# Residue swaps in a minibinder against a pyridoxamine 5'-phosphate oxidase-related protein

The target is a pyridoxamine 5'-phosphate oxidase-related FMN-binding protein from Bacillota.

Target sequence: MDEVLKFLQDNPVFYLATVDGNAPKVRPFGFVMAYQNKLCFCTSNQKDVYKQMKANPSIEISTASPKGEWLRLSGKAVFVTSRDSKKAALDAMPSLRKMYSEDDTIYEIFAIEQGEATFYSFGGAPRSVKF

Starting binder sequence: GEIIKISKEEIRRILKEYFKFENEKQLIDLGKVLLKLAILFNDPKAEAVVKYDDNGIYSIEQDGTTKEEFIKKLRLVIKLYNEDYPYI

The two are predicted to dock like this:
């Protein structure tokens, strides 16, 4: 898990894919943290990405390094929203406090569960980690 | 700067075109977030301060714009919000 967290943080716009009925949807994301031994992300319950993940929790995340390494991380989105998880996210990225607070009713935190990360490069076999 | 005042009912009329909220607190909270994003849209370094009073009025400091121009920016931000703006 630590190496997945680091890769996402070192390559800061990573892309989150969700399912919308029969269609794929993808958008950039910029926030990730370790919280209670899970990789956690944030969103708003008023965004389409939230509604998509609530209807179908299957997600995949991808990003690439400037050195031609890339990551595919698949799993299930599970919402773990609480005052404590929101505070943890806002403490980890204080600029989010410009928009959200731990006491609002729209900020949401989700974890990835049943995670499988595969690291790729041009020079070797892919390597996988499950968590 | 200049103070723009927008009522909760004006915000409700705008937001109900795009969102479904479960209660009044969610409407108020979403209004604050979107108004802050509208301030930050053209000035990411701004202190995006949005006050909400007991009379149901949001108050915003925004230089160089009319209320009507600010509301147009708010509507743009709302559309972008559903397209994952901002992602940070």
């Amino acid at each position: 898990m630590d190496e997945v967290l680091k890769f996402l943080q070192d390559n800061p716009v990573f892309y989150l894919a969700t399912v919308d009925g029969n269609a794929p949807k993808v958008r950039p994301f910029g926030f990730v943290m370790a919280y209670q031994n899970k990789l956690c992300f944030c969103t708003s319950n008023q965004k389409d990405v939230y509604k998509q993940m609530k209807a179908n929790p299957s997600i995949e995340i991808s990003t690439a390094s400037p050195k031609g390494e890339w990551l595919r991380l698949s799993g299930k989105a599970v919402f773990v929203t609480s005052r404590d998880s929101k505070k943890a996210a806002l403490d980890a990225m204080p600029s989010l406090r410009k928009m959200y607070s731990e006491d609002d009713t729209i900020y949401e935190i989700f974890a990835i569960e049943q995670g499988e990360a595969t690291f790729y490069s041009f020079g070797g076999a892919p390597r996988s980690v499950k968590f | 700067g200049e103070i723009i005042k927008i009522s909760k009912e004006e915000i409700r009329r705008i937001l109900k075109e795009y969102f479904k909220f479960e209660n009044e607190k969610q409407l108020i909270d979403l209004g604050k977030v979107l108004l802050k994003l509208a301030i930050l849209f053209n000035d990411p370094k701004a202190e995006a301060v949005v006050k909400y009073d007991d009379n149901g009025i949001y108050s915003i400091e925004q230089d160089g714009t009319t209320k009507e121009e600010f509301i147009k920016k708010l509507r743009l931000v709302i559309k972008l919000y559903n397209e994952d703006y901002p992602y940070i």

All structures and binding effects are computational predictions, with no experimental measurement behind them.

## 1. Mutant Y52L/Y81W

Binder Y52, in strand 2, makes no lasting target contact. Y81, in helix 3, rests against target S44, Q46 and K47 and hydrogen-bonds to S44 and Y100.

Introduced into the binder, Y52L/Y81W improves the predicted affinity, and this becomes the working design. W81 covers the same target residues and keeps the Y100 bond, trading the S44 bond for one from its backbone to K47. Since L52 stays off the interface, the broader indole ring is the likelier cause, though neither swap is tested alone.

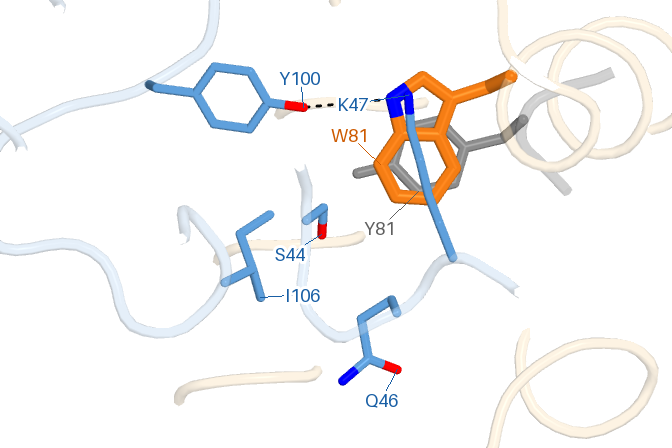
Y81W beside target S44, Q46, K47 and Y100, with the old side chain gray, the new one orange and target residues blue. Here and below, any dashes link polar atoms that lie close in one sampled model; the description keeps to bonds found in a majority of the models.

## 2. Mutant D84S/P86A

In the binder's C-terminal loop, D84 forms a salt bridge with target R27, and P86 touches target P28.

Think of D84S/P86A as roughly neutral for predicted binding; the working design is unchanged. S84 loses the bridge, and W81 its bond to target Y100. However, A86 makes backbone hydrogen bonds to target P28 and T43, and binder Y85 settles against target P28 and F29. The loop's new contacts may offset the losses.

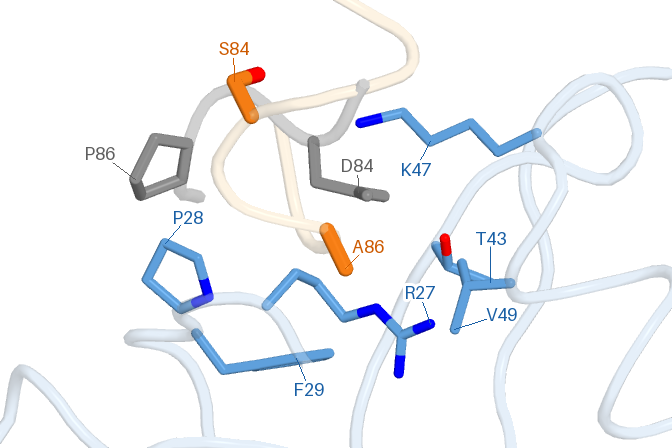
D84S/P86A near target R27, P28, F29 and T43, with the old binder overlaid on the new pose.

## 3. Mutant D29Y

Binder D29, in helix 2, lies against target D104 and I106 and hydrogen-bonds to both the backbone and side chain of T105.

The D29Y variant, modelled in complex with the target, is seemingly a much weaker binder and is dropped. Y29 reaches the backbone of target D103, but the T105 bonds disappear. A short carboxylate probably fits this loop's hydrogen-bond donors in a way that a long aromatic side chain cannot.

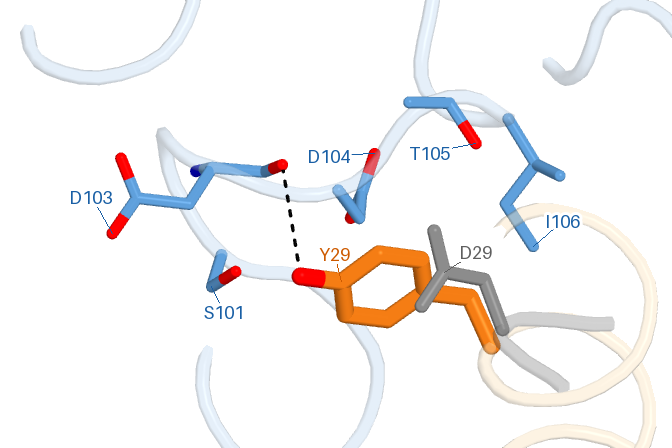
D29Y beside target D103, D104, T105 and I106.

## 4. Mutant F21D/E83L

Binder F21, in a loop, grazes target Q46, while E83 in helix 3 sits near the like-charged target D48.

With F21D/E83L, predicted affinity is severely compromised, and the pair is rejected. The complex cannot be modelled reliably, so any relief of charge repulsion goes unseen. Replacing phenylalanine with a charge might disturb the binder's own fold, but the sparse contacts do not explain the result.

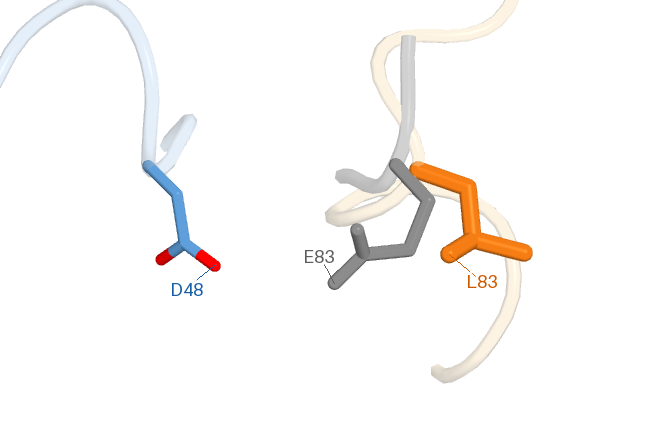
E83L near target D48.

## 5. Mutant N42V/W81E

Binder N42, in helix 2, has no persistent target contact. W81 lies across target S44, Q46 and K47 and hydrogen-bonds to K47 and Y100.

N42V/W81E amounts to a major downgrade in predicted binding and is discarded. No dependable binding pose emerges. Losing the indole surface is the more plausible cause, even though glutamate might seem a good partner for target K47.

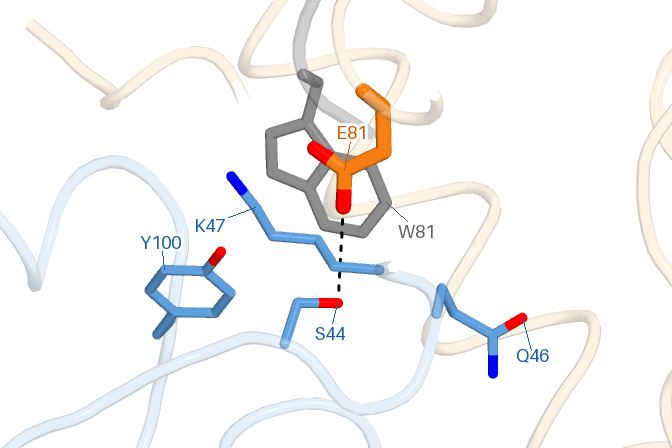
W81E among target S44, Q46, K47 and Y100.

## 6. Mutant L27Q/Y85P

Binder L27, in helix 2, does not engage the target, and Y85 in the C-terminal loop only brushes target K47.

Modelled with the target, L27Q/Y85P appears to bind more strongly and becomes the working design. Neither new residue adds a contact. Elsewhere, binder F21 moves against target Q46 and binder Q26 hydrogen-bonds to it, while W81 loses its bond to target Y100. The effect is presumably indirect, perhaps through proline stiffening the loop, and cannot be assigned to either swap.

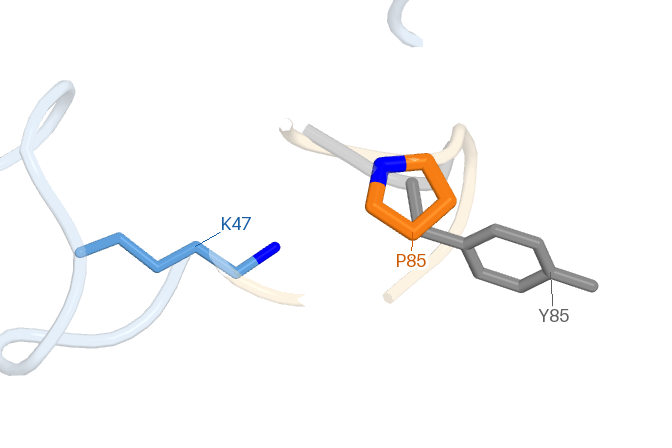
Y85P near target K47.

## 7. Mutant W81V/P86F

Binder W81 still covers target S44, Q46 and K47, and P86 now rests on target V13 and P28.

Introducing W81V/P86F sharply lowers the predicted affinity, so the working design stays. The binder's placement becomes uncertain. Valine, like glutamate earlier, probably covers too little of the surface under the indole, although a bulky F86 could also crowd the loop.

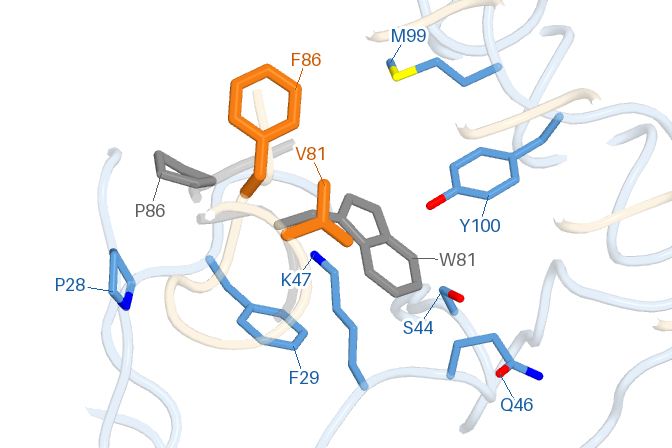
W81V/P86F with target P28, F29, S44, Q46 and K47.

## 8. Mutant L30K/L40F

In binder helix 2, L30 contacts target Q46 and I106, and L40 just reaches target M99.

Think of L30K/L40F as a large predicted setback for binding; it is not kept. The model finds no convincing arrangement of the two chains. Burying a lysine charge beside target I106 would be costly, but a contribution from F40 cannot be excluded.

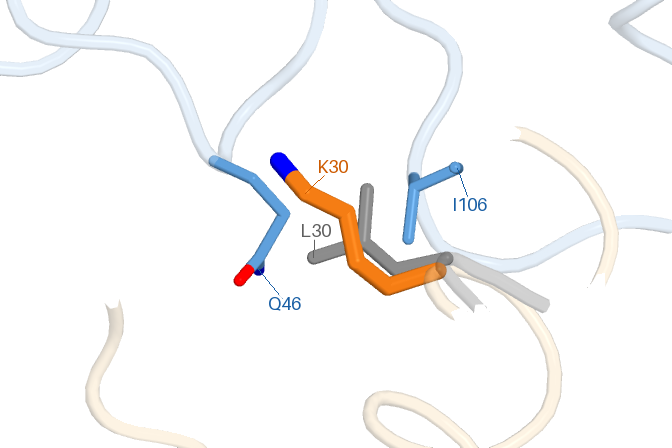
L30K beside target Q46 and I106.

## 9. Mutant V33F

Binder V33, in helix 2, faces a hydrophobic patch formed by target M99, Y100 and I106.

The modelled V33F variant is seemingly a stronger binder and becomes the working design. F33 touches the same residues, and its larger nonpolar ring probably fills the space more completely. The interface also adjusts: binder Q26 gains a bond to the backbone of target T105 and binder N82 meets target D48, while binder D29 and L30 lose touch with target I106.

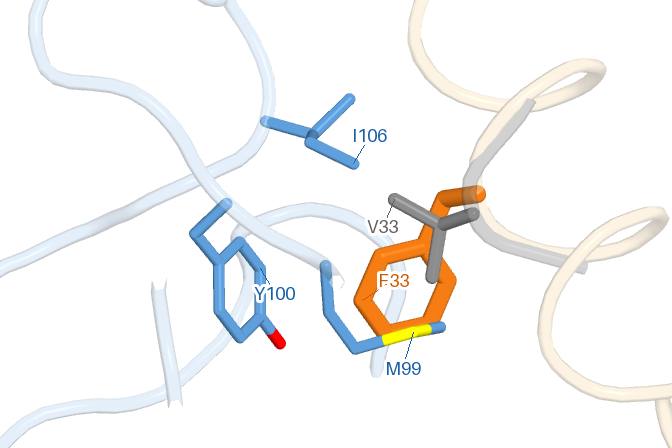
V33F against target M99, Y100 and I106.

## 10. Mutant D84Y/I88M

Binder D84 now forms salt bridges with target R27 and K47 and touches V49. The terminal I88 rests on target Y100 and hydrogen-bonds through its backbone to K47 and Y100.

Placed in the binder, D84Y/I88M gives a greatly compromised predicted affinity and is rejected. M88 reaches target C42, T43 and Y107, but the salt bridges vanish, as do the bonds from binder Q26 to target N45 and Q46. Serine at position 84 was tolerated in an earlier background, so tyrosine's bulk or the shifted terminus may matter as well as charge.

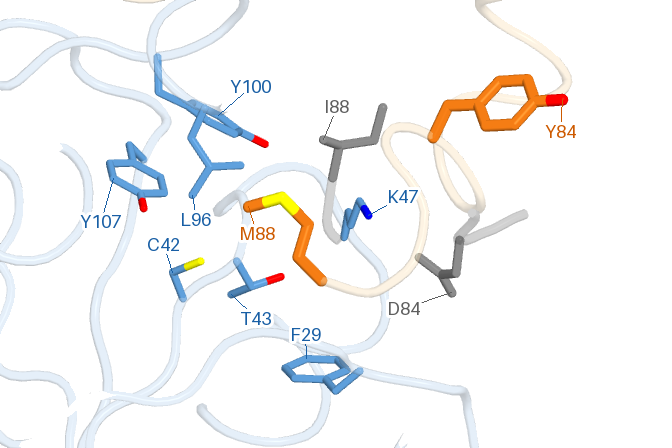
D84Y/I88M near target C42, T43, K47, Y100 and Y107, with the old binder overlaid on the new pose.

## 11. Mutant K25V/Y87H

Binder K25, in helix 2, hydrogen-bonds to the backbone of target D103 and touches T105. Y87, in the C-terminal loop, lies on target G30, F31 and M93.

K25V/Y87H counts as a steep downgrade to predicted binding and is set aside. No trustworthy pose is obtained. Valine cannot make lysine's side-chain bond and is less favorable in helices, while histidine offers less nonpolar surface than tyrosine; either could contribute.

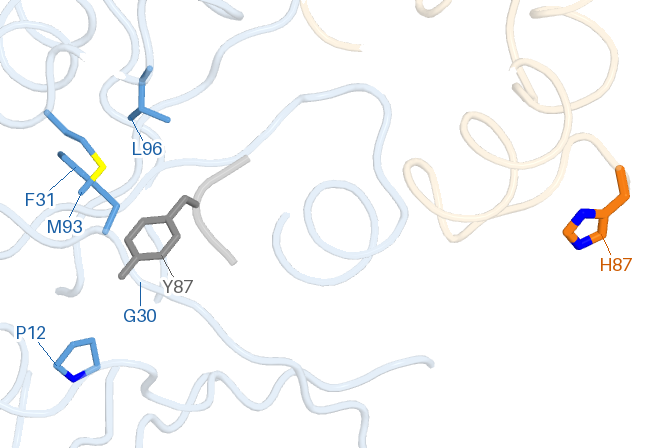
Y87H near target G30, F31 and M93, with the variant overlaid on the earlier design's pose.

## 12. Mutant F33W/L40W

Binder F33 sits against target M99, Y100 and I106, with L40 at the fringe of M99.

In the modelled complex, F33W/L40W looks like a far weaker binder and is dropped. W33 loses target Y100, W40 remains peripheral, and binder Q26 no longer bonds to target N45 or Q46. The added bulk may displace helix 2, suggesting a size limit at position 33, although both tryptophans arrive together.

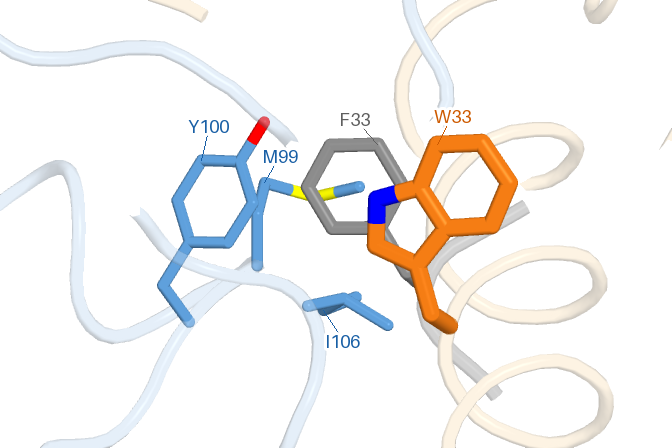
F33W against target M99, Y100 and I106.

## 13. Mutant Q26A

Binder Q26, in helix 2, hydrogen-bonds to target N45, Q46 and the backbone of T105.

On its own, Q26A reduces the predicted affinity, and glutamine is retained. A26 only skims target T105 and I106. The amide, which can both donate and accept hydrogen bonds, apparently links two target loops that a methyl group cannot span.

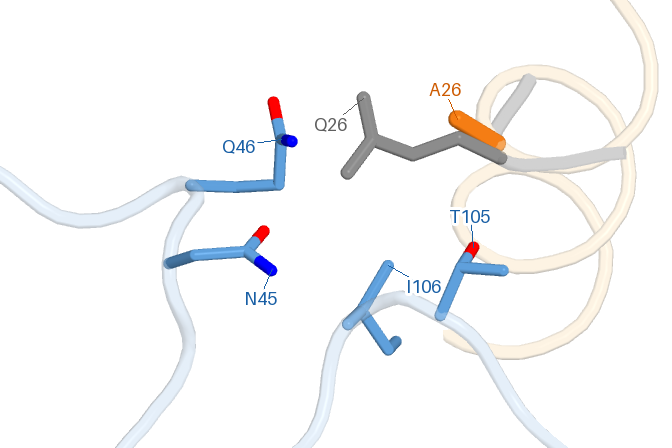
Q26A among target N45, Q46, T105 and I106.

## 14. Mutant F33L/Y87F

Binder F33 contacts target M99, Y100 and I106, and Y87 contacts target G30, F31 and M93.

Think of F33L/Y87F as a downgrade to predicted binding, leaving the working design as it is. L33 keeps the same partners, while F87 loses target F31 and binder N82 loses target D48. Leucine, like valine, may underfill the patch, though removing the tyrosine hydroxyl could share the cost.

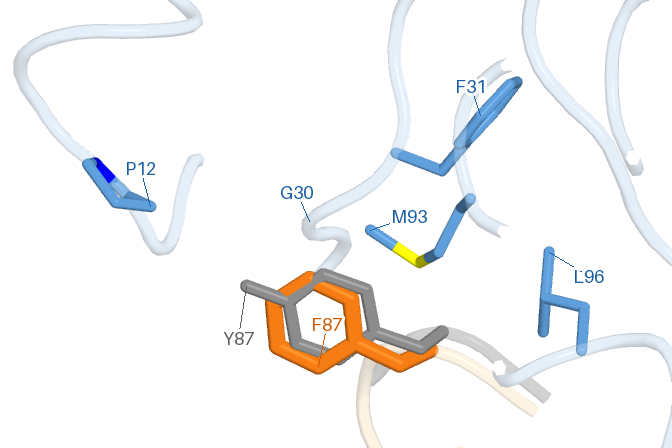
Y87F beside target G30, F31 and M93.

## 15. Mutant K25Q/F33Y

Binder K25 bonds to the backbone of target D103, within an acidic loop, and F33 occupies the patch around target Y100.

The K25Q/F33Y variant is predicted to bind more weakly and is not adopted. Y33 adds a hydrogen bond to target Y100, but binder Q25, Q26 and K36 lack the former bonds to the target backbone at D103, T105 and K98, respectively. Accommodating the hydroxyl may shift the helix, or the lost positive charge may be responsible.

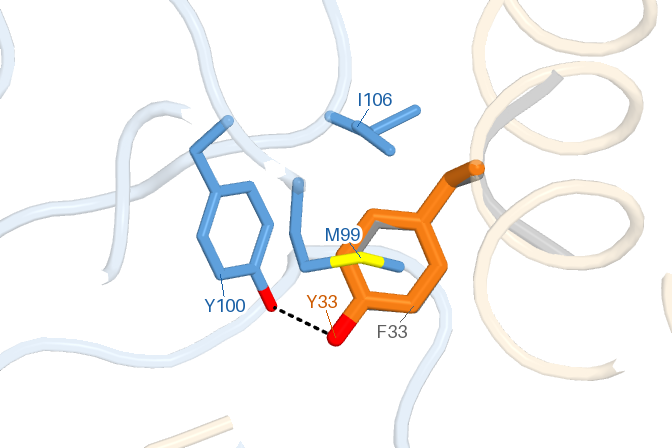
F33Y against target M99, Y100 and I106.

## 16. Mutant F33M/K36H

One helical turn beyond F33 and its hydrophobic patch, binder K36 hydrogen-bonds to the backbone of target K98 and leans on M99.

Introduced together, F33M/K36H compromises the predicted affinity, and neither swap is kept. M33 misses target Y100, H36 makes only glancing contact, and binder L37 separates from target M99. Flexible methionine probably replaces the flat ring poorly, and histidine lacks lysine's reach.

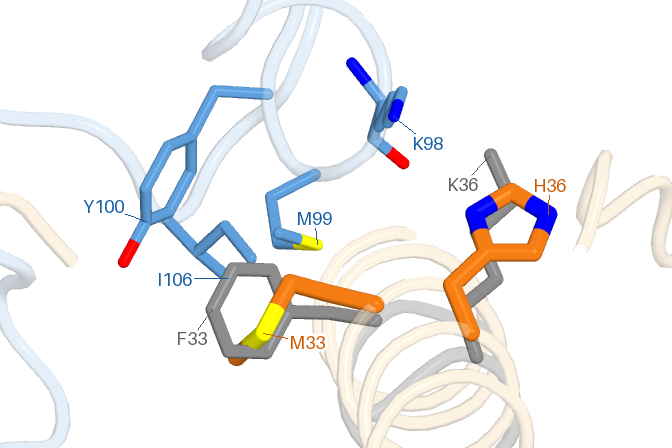
F33M/K36H beside target K98, M99, Y100 and I106.

## 17. Mutant D84L/Y87H

Binder D84 pairs with target R27 and K47, while Y87 covers target G30, F31 and M93.

D84L/Y87H is a step down in predicted binding and is rejected. L84 has only a backbone bond to target K47, and binder P86 leaves target V13 and P28. H87 keeps tyrosine's partners, adds target F29 and bonds to the G30 backbone. Histidine can therefore be accommodated, which points to the lost salt bridges here and makes K25V the likelier problem in mutant 11.

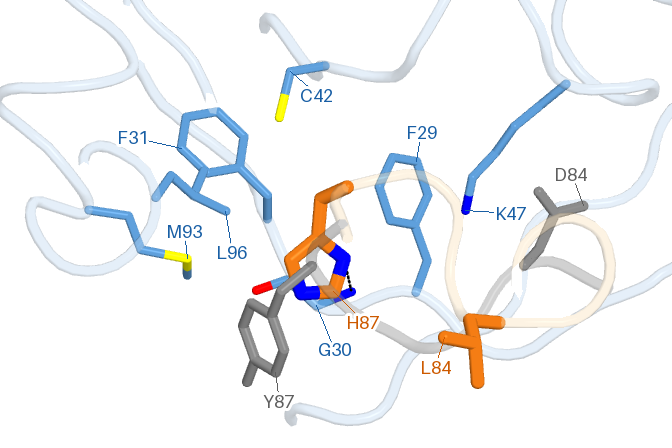
D84L/Y87H near target F29, G30, F31, K47 and M93.

## The final design and what the target favors

The best design overall is mutant 9, which carries L27Q, V33F, Y52L, Y81W and Y85P. It is predicted to bind far better than the starting binder, with a confidently modelled interface.

Final binder sequence: GEIIKISKEEIRRILKEYFKFENEKQQIDLGKFLLKLAILFNDPKAEAVVKLDDNGIYSIEQDGTTKEEFIKKLRLVIKLWNEDPPYI

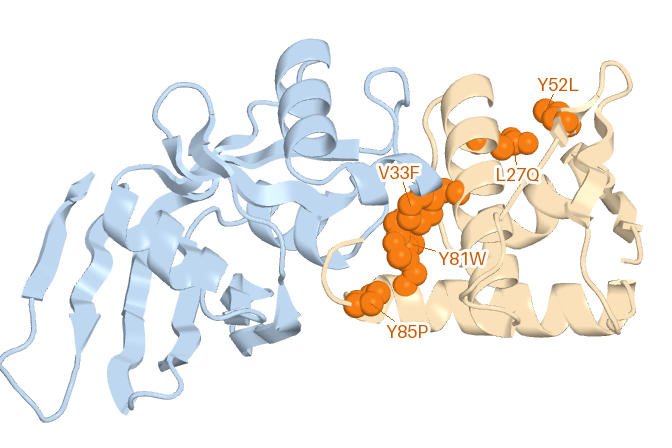
The final complex, with the target pale blue, the binder pale orange and side chains that differ from the start shown as orange spheres.

Along binder helix 2, the predictions favor a hydrophobic anchor flanked by polar groups. Phenylalanine at position 33 suits target M99, Y100 and I106, supported by leucines at 30 and 37. It outperforms valine directly, while leucine, methionine, tyrosine and tryptophan each fare worse alongside a second swap. Binder Q26 and D29 have the clearest polar roles, bonding to target T105 and, for Q26, also to N45 and Q46. Binder K25 and K36 appear to help by reaching the target backbone at D103 and K98.

In helix 3 and the C-terminal loop, the predictions favor a large aromatic at binder position 81 over target S44, Q46 and K47. They also favor a small side chain at 84, plausibly acidic, near target R27 and K47, and a ring at 87 against target G30, F31 and M93. Evidence for these positions comes only from paired swaps.

The changes to avoid, on these predictions, are shortening Q26 or putting an aromatic at 29, and probably placing a charge at 30, shrinking 81 or adding bulk at 84. A new contact seldom appears to repay the disruption of the hydrogen bonds around it.